A binder for this bacterial peptidyl-prolyl cis-trans isomerase faces two kinds of chemistry at one site: a cluster of aromatic and aliphatic side chains, and loops that present charges and exposed backbone. It has to cover the greasy surface while giving polar groups partners to replace the water they lose.

Target sequence: MRLLTAVVVLLGAYTSNVGAGFLEIEDLQVGEGIEVANGDQVTVHYTGWLIDGTKFDSSLDRGKPFTFELGARQVIQGWDRGVRGMQVGGIRKLTIPPELAYGDRAVGGGLIPANSTLVFEVKLLEITR

Starting minibinder, 70 residues: DNEKDSKEILKLFRKLKKILKKGEDEKEAIKIFKKAKKMIKEAGLTLYFGALIRISPEHPELFKDHSNLQ

Co-folded model of the target and the binder:
Amino acid sequence: MRLLTAVVVLLGAYTSNVGAGFLEIEDLQVGEGIEVANGDQVTVHYTGWLIDGTKFDSSLDRGKPFTFELGARQVIQGWDRGVRGMQVGGIRKLTIPPELAYGDRAVGGGLIPANSTLVFEVKLLEITR
Amino acid sequence: DNEKDSKEILKLFRKLKKILKKGEDEKEAIKIFKKAKKMIKEAGLTLYFGALIRISPEHPELFKDHSNLQ
């Protein structure tokens, strides 16, 4: 009774802390080694789609991986939250509500419309600490 | 190359944050913001627009036409 109530409160607090929508994190493949943490330099390959399946970006199409500092507000917030805890060789699917992406702003000349939910697949290639 | 572009864009973010923290030199802040925006667009490094948008609620003067992240 009290234990069950405490579990529900914890789950509610966890799932309700992201504004109007939720960051969904699904490990498609779990990597190995240390877990990436805030402050780490992170190198990934990624692909991003709109919820309707339209691809808007991919580091694979550019033939070059993407590197950033995790937790440093260098990228959209859904990435700073969603990449944390990955291990090298891991692949995550991130479903990112607009509040953790570009909000009510259109980006890329309208390629990403305002209020878009974004889906990414991110493969962690390297952690530099 | 994207690594060189990323390093330059991140330098611009650091400069912009420093100017905005002081609350001085609005003209220079706008210049740096516009340069970063242009470099992000040209390099196709769209994720970096997230950094510019995070500044928006605190500095609306820089983002009056921010909806034009093209």

All structures and binding effects here come from computation, and only experiments could confirm them. Each design is built on and compared with the parent sequence, meaning the best one so far. Substitutions always refer to the binder.

The first design makes A51L in helix 3, where alanine rests against target Q74. Predicted binding deteriorates, and the binder cannot be placed reliably on the target. Leucine may be too bulky for this spot, so A51 stays.

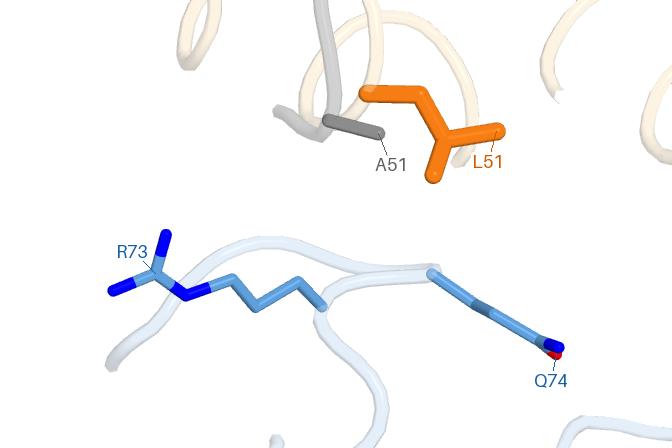
A51L beside target R73 and Q74, with the old side chain gray, the new one orange and target residues blue. Each close-up shows one of several predicted models, with close polar atoms joined by dashes; some don't hold up in repeat predictions, and the text doesn't count them.

Binder R54 lies against target R73 and Q77, hydrogen-bonds to the backbone of target V75 and forms a salt bridge with target D80. With R54G, predicted affinity falls steeply and no dependable binding mode remains. Glycine removes the whole side chain and may also loosen the helix.

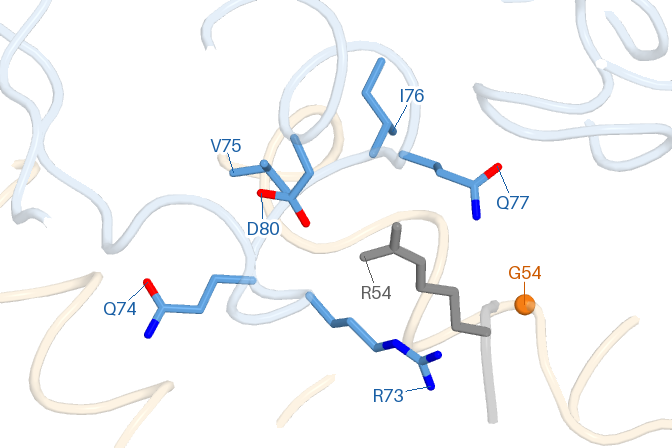
R54G, overlaid on the parent's pose, with target R73 through Q77 and D80.

I53F replaces a residue touching target Y102 and R105, while L69F replaces one that grazes target A106, V107 and G108. Together they are predicted to render the binder far less sticky. Its placement becomes uncertain, and either new ring could be crowding the target's loop.

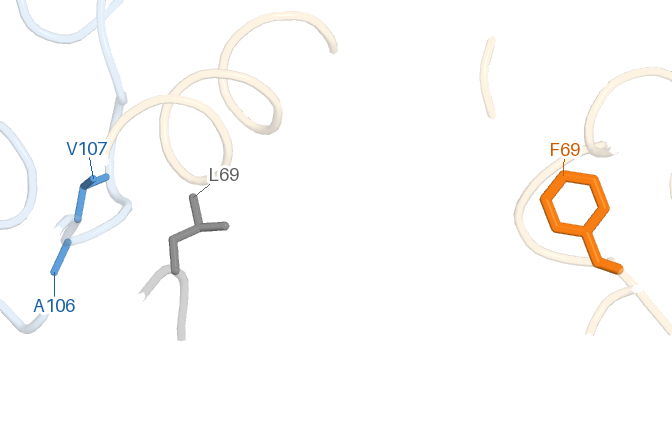
L69F, overlaid on the parent's pose, near target A106 and V107.

Next come Y48H and Q70L. The tyrosine contacts target F66 and Q74 and hydrogen-bonds to the backbone of target T67, and the glutamine meets target G109. Modelled binding deteriorates sharply, leaving no clear arrangement. Histidine may be too short to keep the hydrogen bond, though Q70L could also contribute.

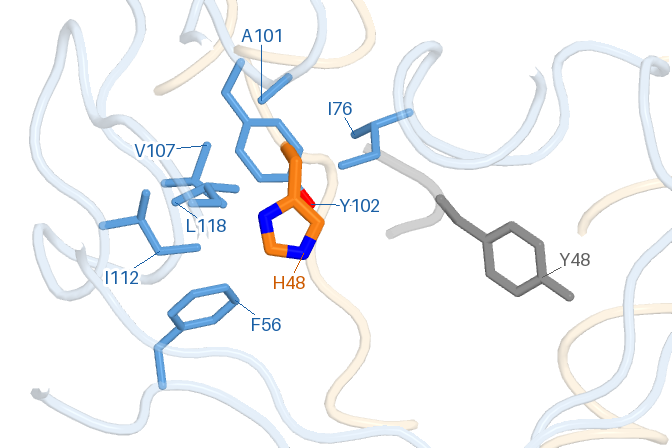
Y48H on the parent's pose, with target residues including I76, Y102 and V107.

R54L and L69Q modify the arginine paired with target D80 and the leucine skimming the target loop around V107. Computed affinity falls a long way, and the complex is poorly defined. Leucine suits a helix but cannot supply arginine's polar bonds, a plausible part of the loss.

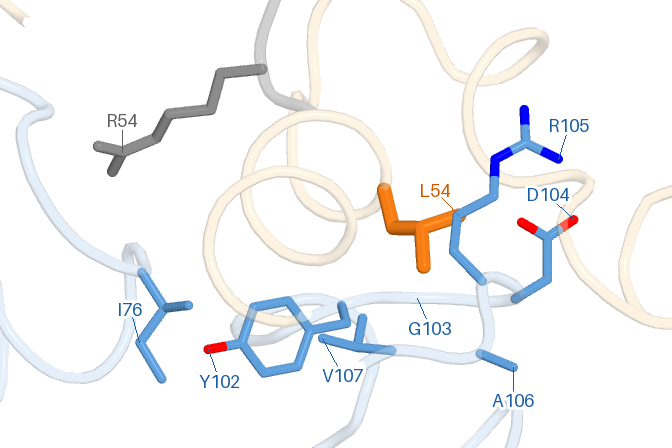
R54L on the parent's pose, with target I76 and Y102 through V107.

F49V shrinks a side chain resting on target V107, and L69H alters the light contact with that same loop. The pair is expected to make the binder much less sticky. Without a trustworthy complex, the contacts cannot tell us which substitution is responsible.

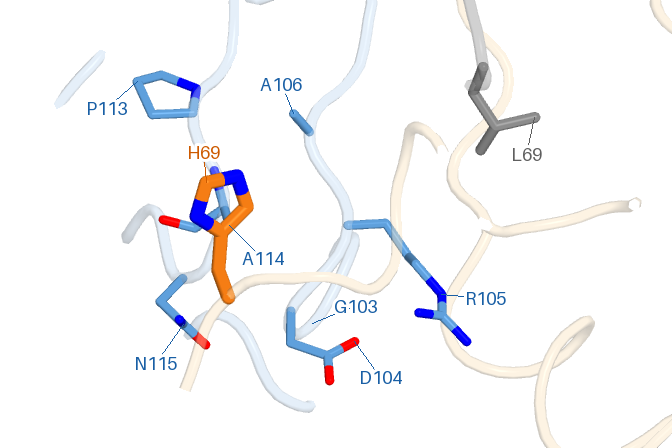
L69H on the parent's pose, with target residues including R105, A106 and P113.

T46Q and L47I change neighbours in helix 3. Binder T46 hydrogen-bonds through its backbone to target Y102, and L47 nestles among target Y46, F66, V75, I76, W79 and F120. Predicted binding deteriorates greatly, with no reliable fit. Isoleucine branches closer to the backbone and may suit this pocket poorly, although its effect is not isolated.

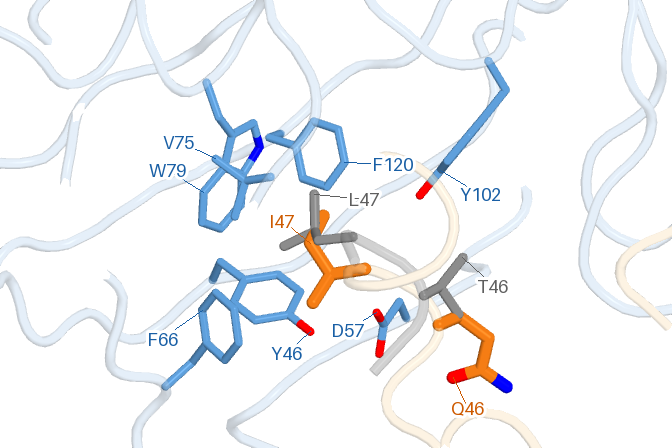
L47I and T46Q amid target residues including Y46, D57, F66, W79 and Y102.

K17R modifies helix 1 at a lysine with no lasting target contact. Predicted affinity rises greatly. The arginine hydrogen-bonds to the backbone of target R73, while binder Y48 gains contact with target V75 and binder L69 with target R105. Since the charge is unchanged, arginine's reach and additional hydrogen-bond donors are the likely reason. K17R joins the parent sequence.

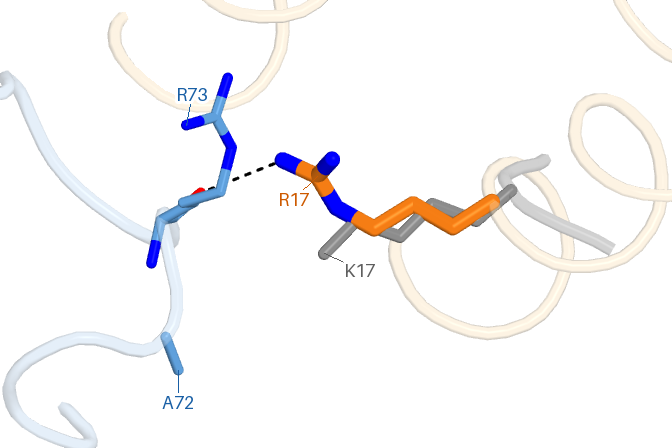
K17R beside target A72 and R73.

L45R puts a charge where leucine touches target F66, and R54F puts a ring where arginine pairs with target D80. They render the modelled binder far less sticky, with no settled position. Both plausibly mismatch their surroundings, one bringing charge to a greasy surface and the other removing an acid's partner.

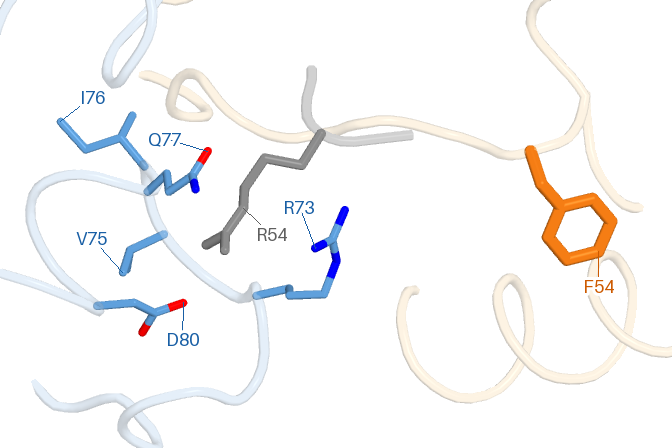
R54F on the parent's pose, with target R73, V75, I76, Q77 and D80.

In the parent sequence, D1 forms a salt bridge with target K64 and F13 leans on target Q74. After D1W and F13H, computed binding deteriorates severely and the geometry is unresolved. Losing either the charge pair or the hydrophobic ring could account for this.

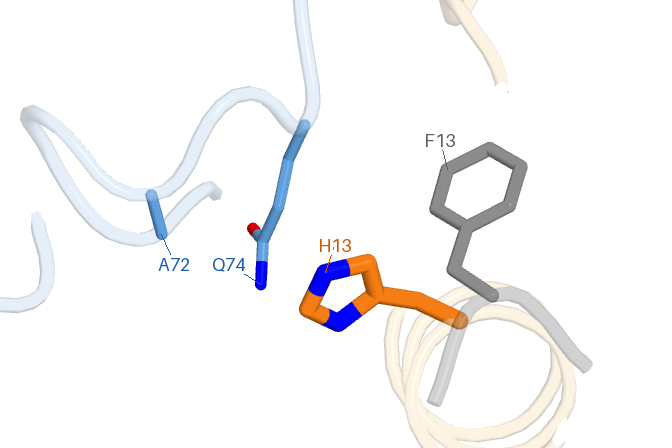
F13H on the parent's pose, near target A72 and Q74.

L10T and L47V shorten two leucines, the first against target Q74 and the second in the aromatic pocket, with a backbone hydrogen bond to target I76. Expected affinity falls sharply, and no convincing complex emerges. Valine may underfill the pocket, and threonine may weaken helix 1.

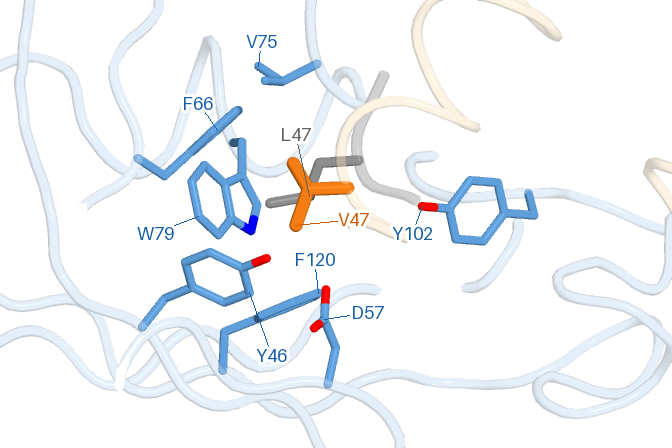
L47V among target residues including Y46, F66, V75, W79 and F120.

N2E and F63D introduce acids where the binder touches target K64 and R105, respectively. They are predicted to leave it far less sticky, with its placement in doubt. A nearby positive charge does not guarantee a salt bridge, and losing the phenylalanine's packing may outweigh any attraction.

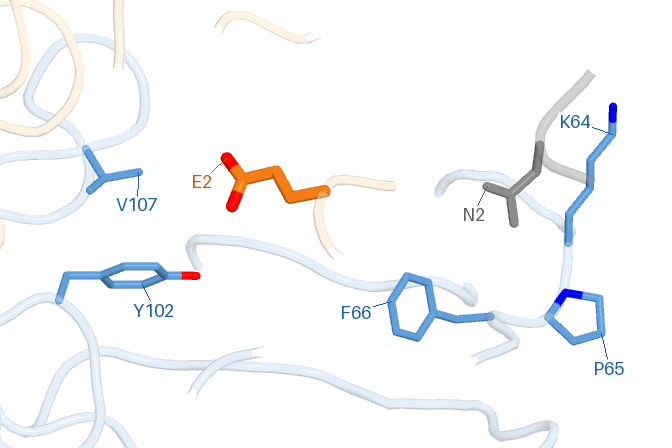
N2E on the parent's pose, with target residues including K64, P65 and F66.

A43Y enlarges a helix 2 residue that has no persistent contact with the target. Modelled binding deteriorates greatly, and no firm binding mode appears. The contacts do not explain this, though tyrosine might disturb the binder's own fold.

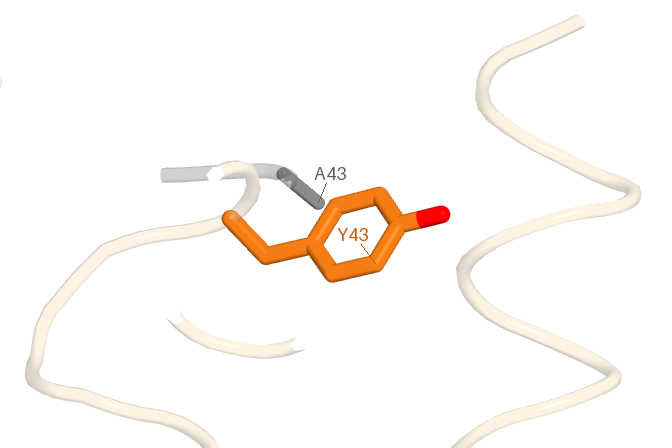
A43Y on the parent's pose, with no target residue close enough to draw.

L45V modifies the loop leucine lying against target F66. Predicted affinity falls steeply, and the binder has no well-defined position. Valine is also hydrophobic, so the likely problem is its shorter reach or its branched shape.

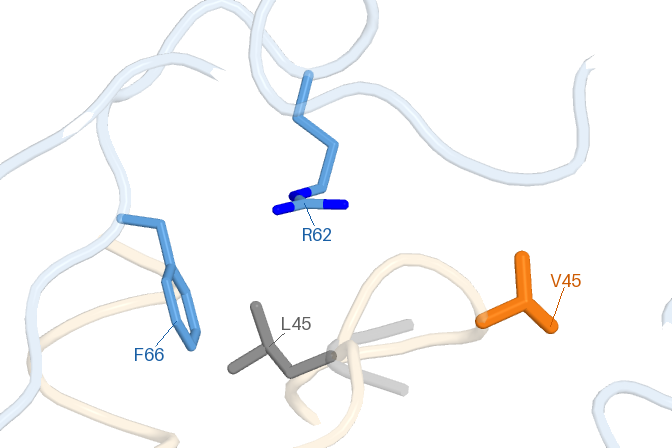
L45V on the parent's pose, beside target R62 and F66.

F13D replaces the ring on target Q74, and R54K replaces the arginine linking target V75 and D80. The computed result is a far less sticky binder with no dependable orientation. Aspartate gives up hydrophobic surface and lysine offers a different bonding geometry, so either could be costly.

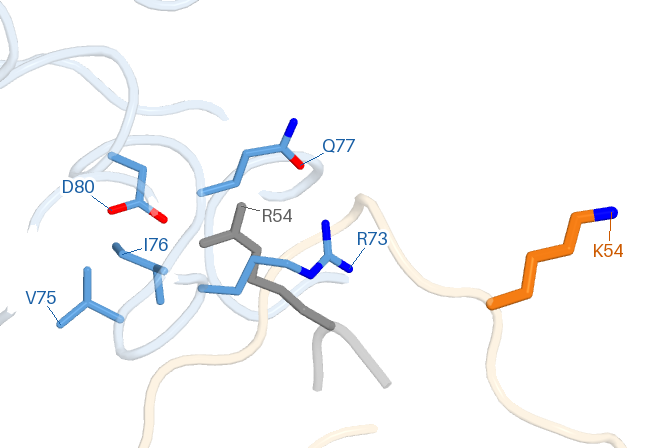
R54K on the parent's pose, with target R73, V75, I76, Q77 and D80.

F49L changes only the phenylalanine against target V107. Predicted binding improves greatly. Leucine keeps that contact, binder E58 gains a salt bridge with target R73, and binder Q70 gains a backbone hydrogen bond with target G109. Binder T46 and F63 lose touch with target V107 and R105, respectively. Leucine may let the binder settle differently while retaining reach that valine lacks, although valine was tried only alongside L69H. The parent sequence now carries K17R and F49L.

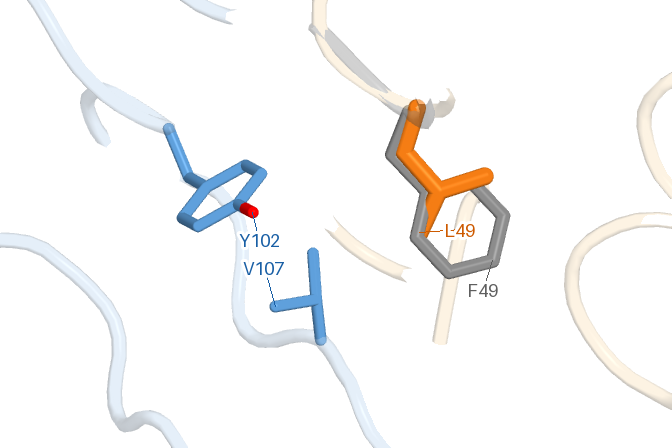
F49L beside target Y102 and V107.

R17Y modifies the arginine that lies against target R73, close to its positive charge, and hydrogen-bonds to its backbone. Modelled affinity falls sharply. Tyrosine preserves both the contact and the hydrogen bond, but binder E58 loses its salt bridge to target R73 and binder Q70 its bond to target G109. The cost may therefore come from a shift across the wider interface, and R17 stays.

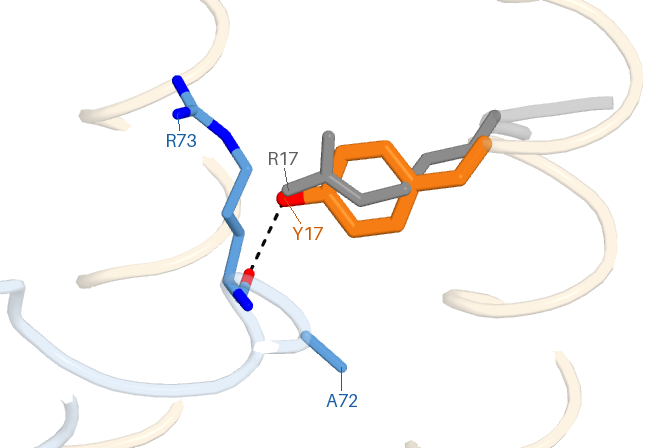
R17Y beside target A72 and R73.

R54K now appears alone, at the arginine that bonds to the target backbone at R73 and V75 and pairs with target D80. It is predicted to render the binder far less sticky, with no reliable placement. Positive charge alone seems insufficient, probably because arginine's broad, flat tip can engage backbone and acid together.

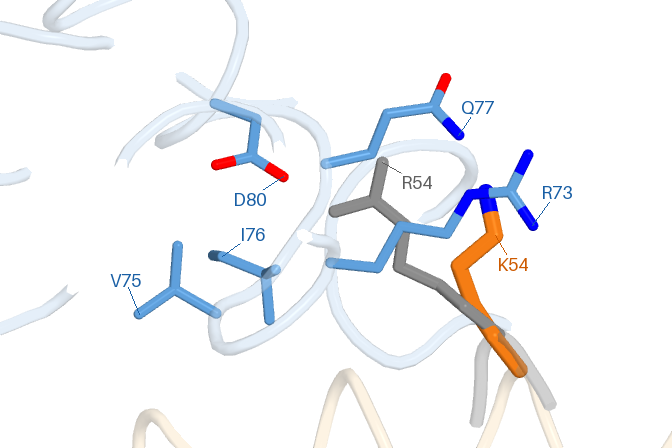
R54K with target R73, V75, I76, Q77 and D80.

S6Q in helix 1 and P57E in helix 3 replace residues that make no consistent target contact. Predicted binding improves. Binder Q6 hydrogen-bonds to the target backbone at P65 and T67 and touches target F66, while binder E57 forms a salt bridge with target R105. Binder R54 loses its backbone hydrogen bond to target R73. Both longer side chains appear to reach new partners, but neither can take sole credit. Both are kept.

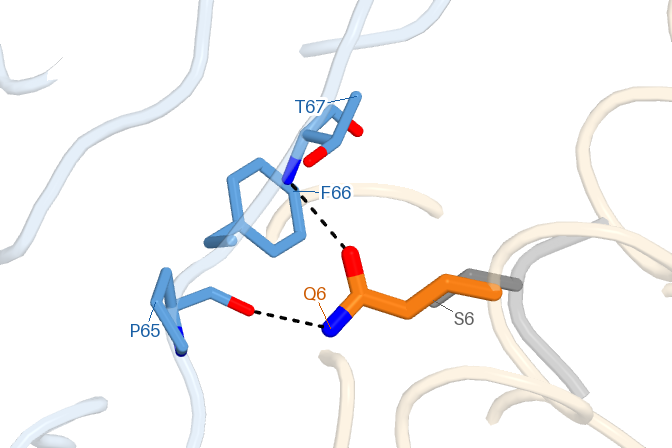
S6Q beside target P65, F66 and T67.

The best design overall combines S6Q, K17R, F49L and P57E. It is predicted to bind far better than the starting design, and its interface is modelled with confidence.

Final sequence: DNEKDQKEILKLFRKLRKILKKGEDEKEAIKIFKKAKKMIKEAGLTLYLGALIRISEEHPELFKDHSNLQ

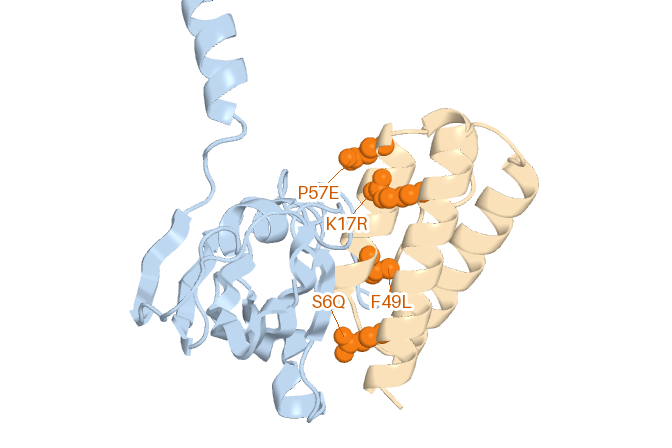
The final complex, with the target pale blue, the binder pale orange and side chains that differ from the start as orange spheres.

The predictions favor a hydrophobic centre built from binder leucines: L47 in the aromatic pocket, L45 against target F66 and L49 against target V107. Around it, they support a small residue at binder position 51 and an unchanged A43. Binder L10, F13, Y48 and I53 provide further packing, although these, like L47, were changed only in pairs, so their individual needs are less certain.

At the polar edge, the predictions favor arginine at binder position 54, joining target D80 and the V75 backbone, and at position 17, reaching the backbone of target R73. They also favor the combination of binder Q6, facing exposed backbone, and E57, facing target R105. They disfavor shortening the central leucines, adding bulk at the two alanines, and replacing either arginine, even with a residue that keeps its charge or its hydrogen bond.